User: Which surface does this antibody Fv cover on its target, a DNA-entry nuclease from Bacillales, possibly just one domain of it?

Target: MAGCMVEDRYPRITFDSLKRMKFHPSFHPNQGKTYTTEELEYLCRFYEFDHMRSIALALGRTEATVASKVDLLRQEGMFEYYKRSWNRKFESWKG

Starting Fv: VH: QVQLQESGPGLVAPSQSLSITCTVSGFSYTIYPVNWVRQPPGKGLEWLGMIHYDGKKYYNSALKSRLSISKDNSKSQVFLKMNSLHTDDTARYYCARIRGSGFDYWGQGTTVTVSS VL: DIVLTQSPASLSASVGETVTITCRASGNIGDDLAWYQQKQGKSPQLLVYYADKLEDGVPSRFSGSGSGTQYSLKINSLQPDDFGSYYCQHNYGFQTTFGGGTKLEIK

Expert: It covers a largely helical face, from the stretch around T34 and T37 to the charged and aromatic residues running from L73 past K89. Numbering is sequential along each chain, with no antibody scheme. All structures and binding outcomes here are predictions, untested by experiment.

User: VH P33 rests on target Y81, D54 hydrogen-bonds to target T37, and K56 pairs with target E38. What does VH P33A/D54L/K56G do?

Expert: It ranks far worse than the start, with no reliable placement on the target. Losing the polar contacts may be responsible, but the mutations cannot be separated.

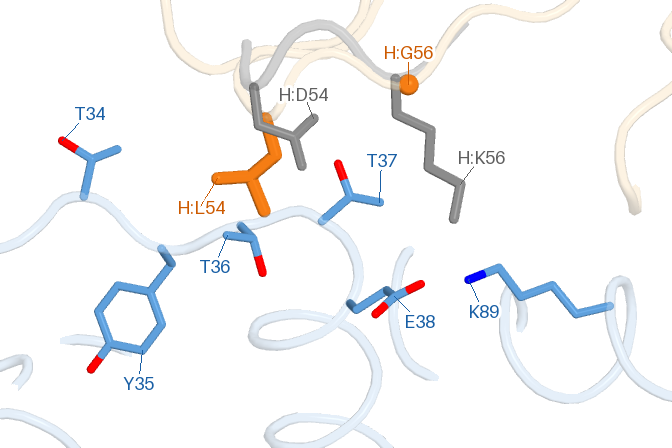
VH D54L/K56G overlaid on the earlier pose near target T37, E38 and K89, with old side chains gray, new ones orange and target residues blue. Only one of the repeated predictions is pictured each time, with dashes for its possible hydrogen bonds; the text counts only contacts that most of the models share.

User: And VH K56E alone? The lysine also lies close to target K89.

Expert: The predicted effect is positive, making this the current lead. The glutamate keeps contact with target T37 and forms a salt bridge with K89. Relieving the lysine-lysine repulsion probably outweighs losing E38 and approaching the like-charged E41.

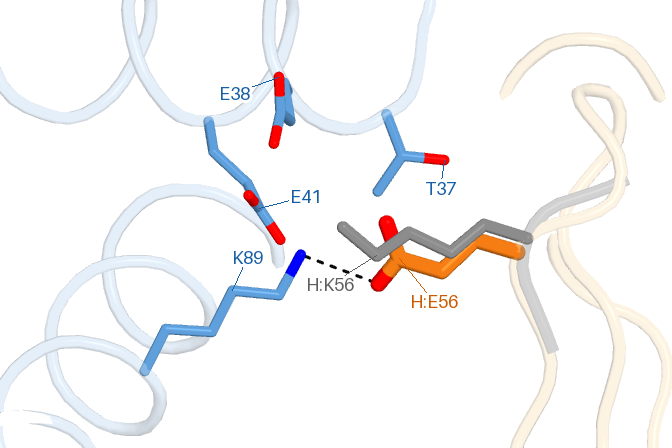
VH K56E with target T37, E38, E41 and K89.

User: What about VH M50Y/R99Q? M50 grazes target Y81, while R99 bonds to the backbone of target E76 and lies against G77 and M78.

Expert: This mutant ranks worse than the current lead. Q99 keeps the backbone bond but loses the packing, and VH H52 trades its hydrogen bond to target Y81 for bonds to T37 and Y82. The bulkier tyrosine may disturb H52, though either mutation could be responsible.

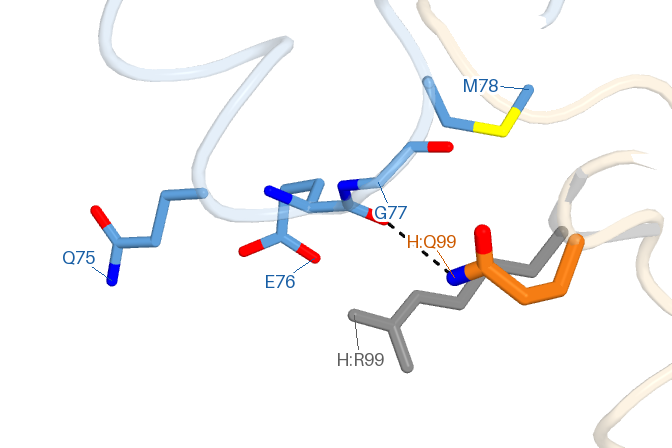
VH R99Q beside target E76, G77 and M78.

User: VH H52 touches target T37 and bonds to Y81, and VL D32 pairs with target R84 and R88. How does VH H52V with VL D32E fare?

Expert: It is a far poorer predicted binder, and no convincing pose emerges. Valine cannot make the histidine's hydrogen bond, whereas glutamate preserves the charge, so H52V is the likelier cause, though untested alone.

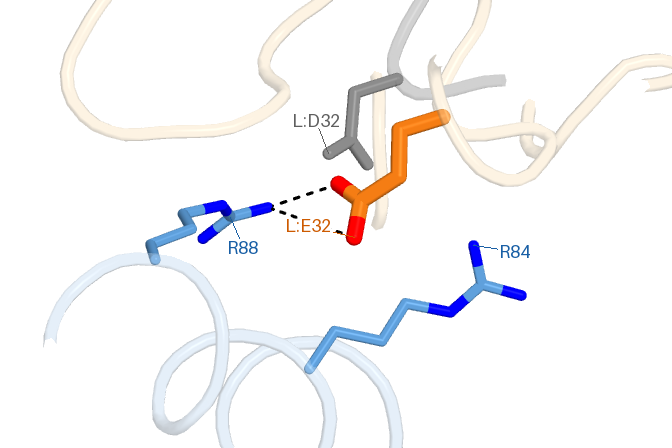
VL D32E with target R84 and R88.

User: Take VH Y53Q with VL Y50R/G93K. The old residues meet target T34, E80 and R84, and, faintly, R88, respectively.

Expert: The combination is predicted to be severely damaging, leaving the pose uncertain. It removes aromatic packing and adds positive charge near the target's arginines, and either could hurt.

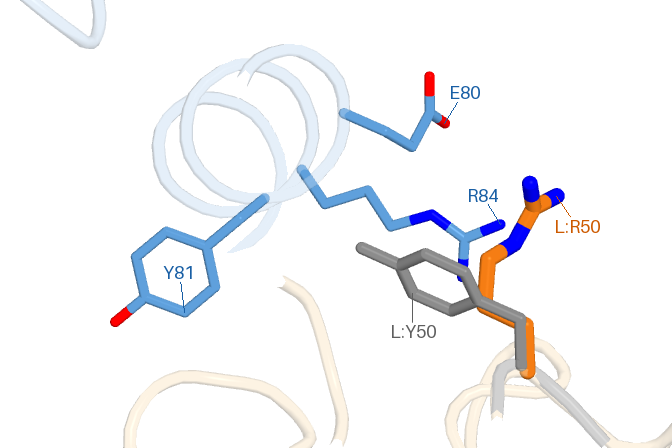
VL Y50R superposed on the earlier pose by target E80, Y81 and R84.

User: What if VL Y50D replaces that ring lying on target E80 and R84?

Expert: That is predicted to weaken binding. The aspartate forms a salt bridge with target R84, but apparently this cannot replace the ring's broad contact.

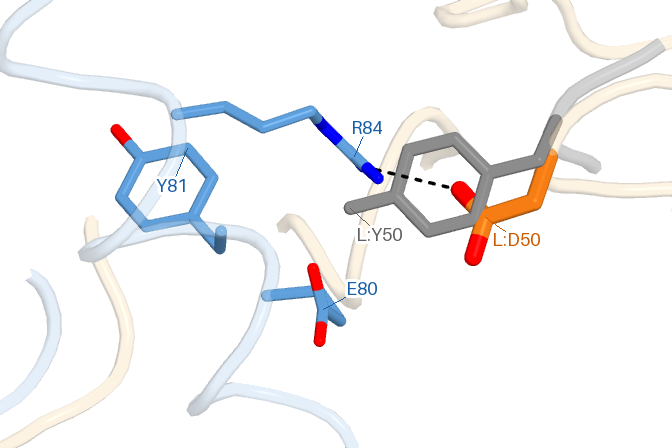
VL Y50D near target E80, Y81 and R84.

User: VH I98 sits against target Y81. How does VH I98Q do alongside VL D32E, at the aspartate facing target R84 and R88?

Expert: It ranks better and becomes the current lead. Q98 still contacts target Y81, while E32 keeps the salt bridges and also packs against R88. The longer reach may help, but the credit is shared. This also deepens the suspicion on VH H52V earlier.

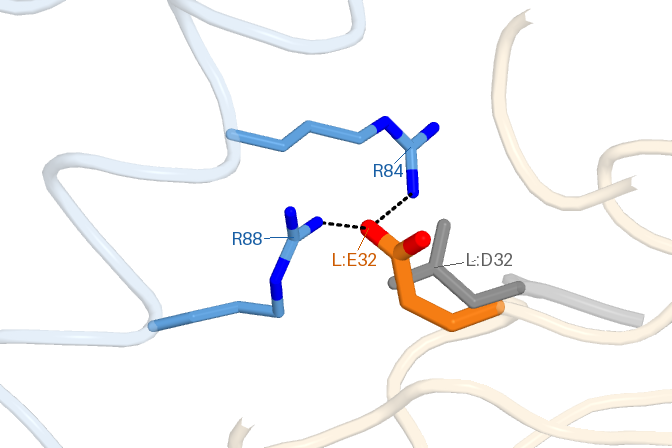
VL D32E facing target R84 and R88.

User: And VH R99Y, where the arginine bonds to the backbone of target E76?

Expert: It is predicted to be tolerated, with no gain, so the current lead stays. The tyrosine gives up the bond and settles against target G77, suggesting that the bond is dispensable.

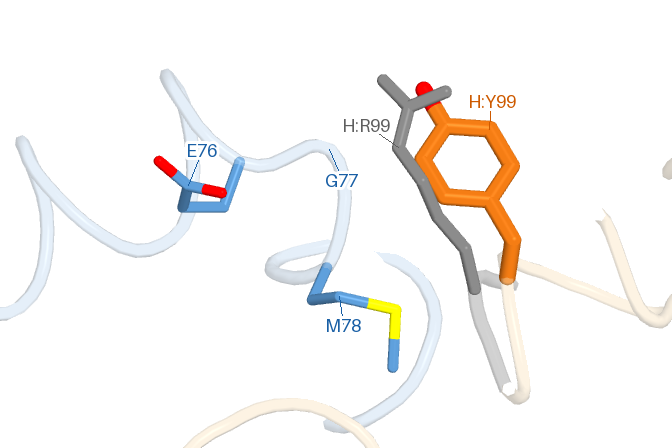
VH R99Y alongside target E76, G77 and M78.

User: What about VH H52M with VL N91W? H52 touches target T37 and bonds to Y81, and N91 only brushes target Y81 and R88.

Expert: The predicted effect is strongly negative. M52 leans on target Y81 without a hydrogen bond, W91 finds no stable contact, and VL Y50 loses its hold on target E80 and the Y81 backbone. Losing the histidine could again be the cost, as could crowding by tryptophan.

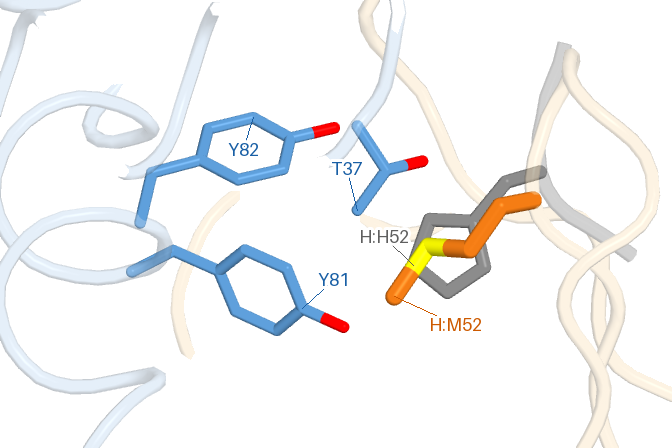
VH H52M with target T37, Y81 and Y82.

User: VH Y32 bonds to target E76 and packs against M78, while D54 holds target T36 and T37. What happens with VH Y32D/D54R?

Expert: It ranks far worse. The Fv adopts a different pose, with VH D32 bonding to target Y42 and R54 near the like-charged target K33. An acid facing E76 and the loss of the T37 bonds plausibly both disfavor the original pose.

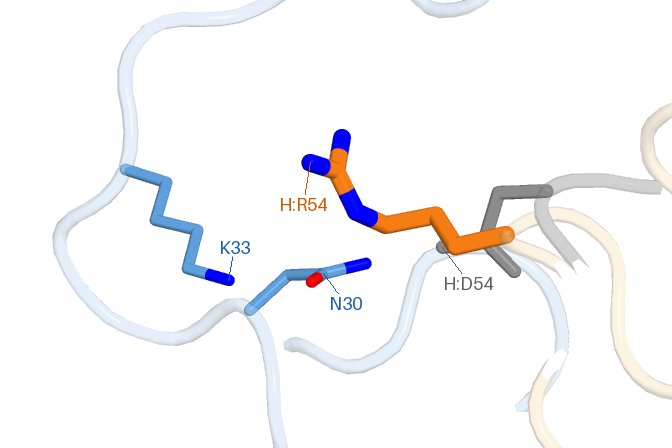
VH D54R near target N30 and K33, with the old binder overlaid on the new pose.

User: How about VH T30E, at the threonine touching target T34?

Expert: The ranking is essentially unchanged, and the current lead stands. A salt bridge to target K69 replaces the T34 contact, seemingly an even trade.

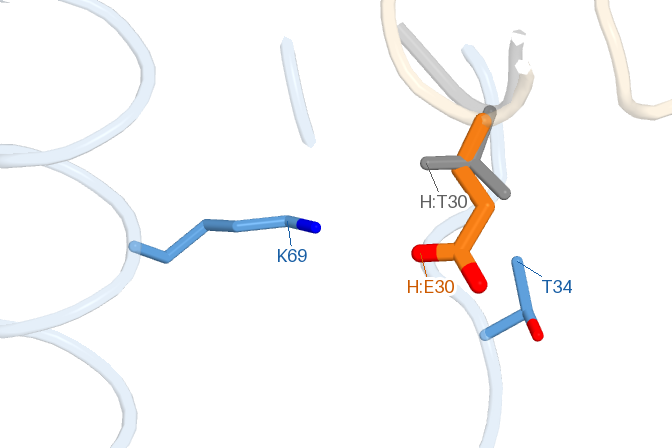
VH T30E with target T34 and K69.

User: And VH T30S with VL E32D/N91L? T30 touches target T34, E32 engages target R84 and R88, and N91 skims target Y81 and R88.

Expert: This is a poorer predicted binder. S30 makes only faint contact, L91 has no lasting partner, and D32 keeps the salt bridges without packing on target R88. VL G30 and Y50 also lose contacts with target R84, although VL D31 gains a salt bridge there. Looser packing around the arginines may explain it, but no mutation is isolated.

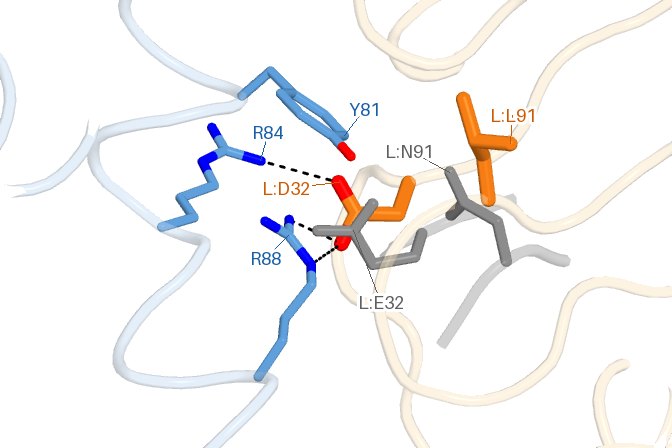
VL E32D/N91L near target Y81, R84 and R88.

User: VH Y32 holds target E76 and M78, and E56 pairs with target K89. What does VH Y32I/E56V give?

Expert: Its predicted effect is neutral, so it is not kept. I32 packs on target E76 and V56 on T37, without the former polar bonds, while VH I31 gains contact with target L40 and L72. New packing may compensate, or position 56 may benefit mainly from losing its positive charge.

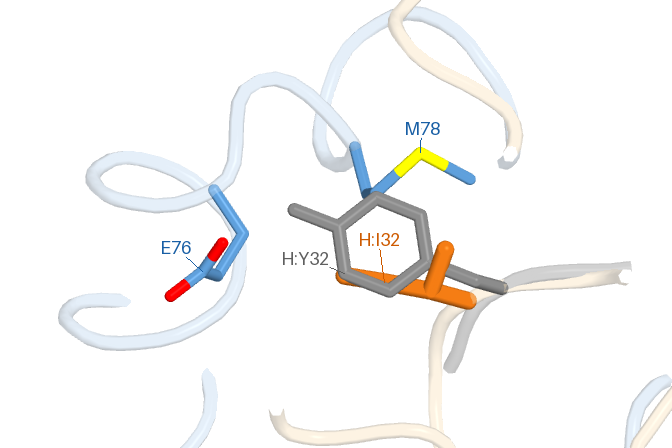
VH Y32I beside target E76 and M78.

User: What of VH I31Y/P33R with VL Y50N? I31 lies against target L73, E76 and M78, P33 against Y81, and Y50 against E80 and R84.

Expert: They are predicted to weaken binding greatly, and no dependable pose remains. Larger VH side chains may not fit, and losing the VL ring is already predicted to be costly with aspartate.

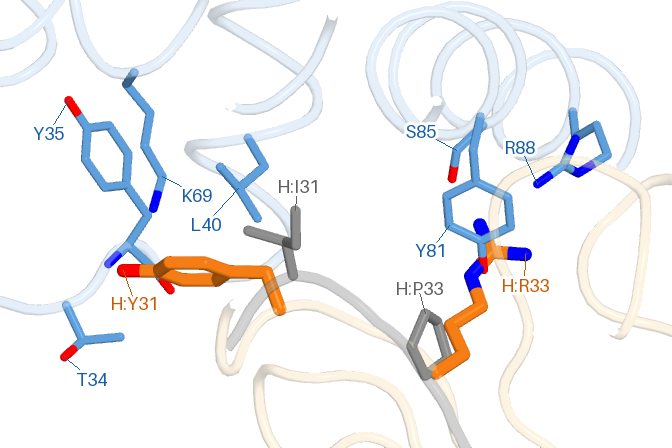
VH I31Y/P33R laid onto the earlier pose near target L40, K69, Y81 and S85.

User: VH S28 and Y29 have no stable target contact, while Y32 bonds to target E76 and touches M78. How does VH S28D/Y29Q/Y32H fare?

Expert: It is predicted to be advantageous and takes over as the current lead. H32 keeps the side-chain bond to target E76 and the M78 contact, D28 grazes target K69 and L72, and Q29 stays clear. VH I31 shifts from target M78 to L72, and VH G100 gains a backbone hydrogen bond with target G77. The loops may seat better, though no single mutation can be credited.

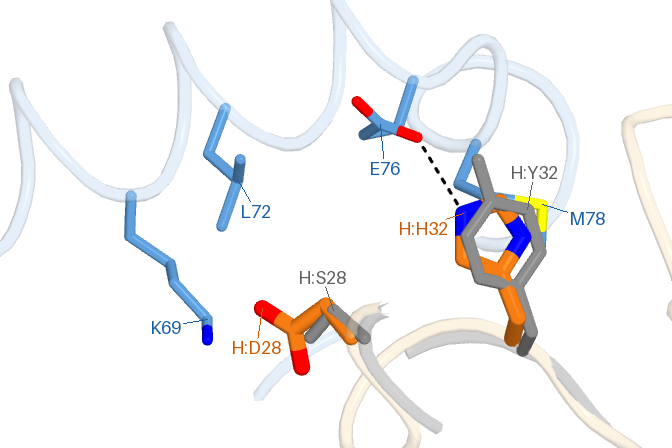
VH Y32H/S28D with target K69, L72, E76 and M78.

User: And VH S101N, where the serine has no steady partner on the target?

Expert: It ranks about level with the current lead, which stays. The asparagine finds no partner either, probably explaining the lack of effect.

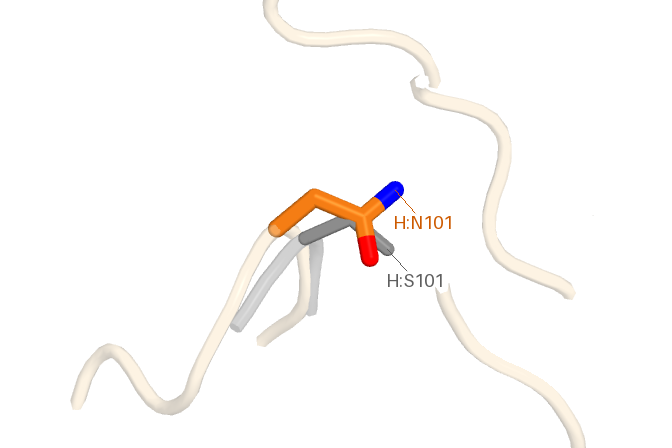
VH S101N, with no target residue close enough to draw.

User: Which design comes out best, and what does this target want?

Expert: The best carries VH S28D/Y29Q/Y32H/K56E/I98Q and VL D32E. It ranks far better than the start, with a confidently modelled interface.

Final Fv: VH: QVQLQESGPGLVAPSQSLSITCTVSGFDQTIHPVNWVRQPPGKGLEWLGMIHYDGEKYYNSALKSRLSISKDNSKSQVFLKMNSLHTDDTARYYCARQRGSGFDYWGQGTTVTVSS VL: DIVLTQSPASLSASVGETVTITCRASGNIGDELAWYQQKQGKSPQLLVYYADKLEDGVPSRFSGSGSGTQYSLKINSLQPDDFGSYYCQHNYGFQTTFGGGTKLEIK

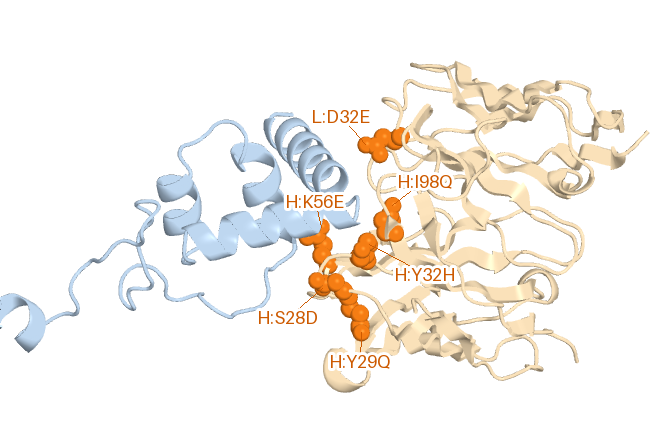
The final complex, with the target pale blue, the binder pale orange and side chains differing from the start as orange spheres.

The predictions favor an acid at VL 32 for target R84 and R88, with glutamate in the best design, and tyrosine at VL 50 across target E80 and R84. They favor keeping VH H52 and D54 as hydrogen-bond partners for target Y81 and T37, and compact VH I31 and P33 against target L73 and Y81, although these positions change only in combinations. Target E76 pairs with VH H32 and R97, and glutamine at VH 98 suits target Y81. VH 30, 99 and 101 allow some variation.

The predictions argue against lysine at VH 56 beside target K89, where glutamate does better, and against trading the VL Y50 ring for a salt bridge. With less certainty, they also disfavor an acid at VH 32, hydrophobic replacements at VH 52 or VL 91, and added positive charge near the target's arginines.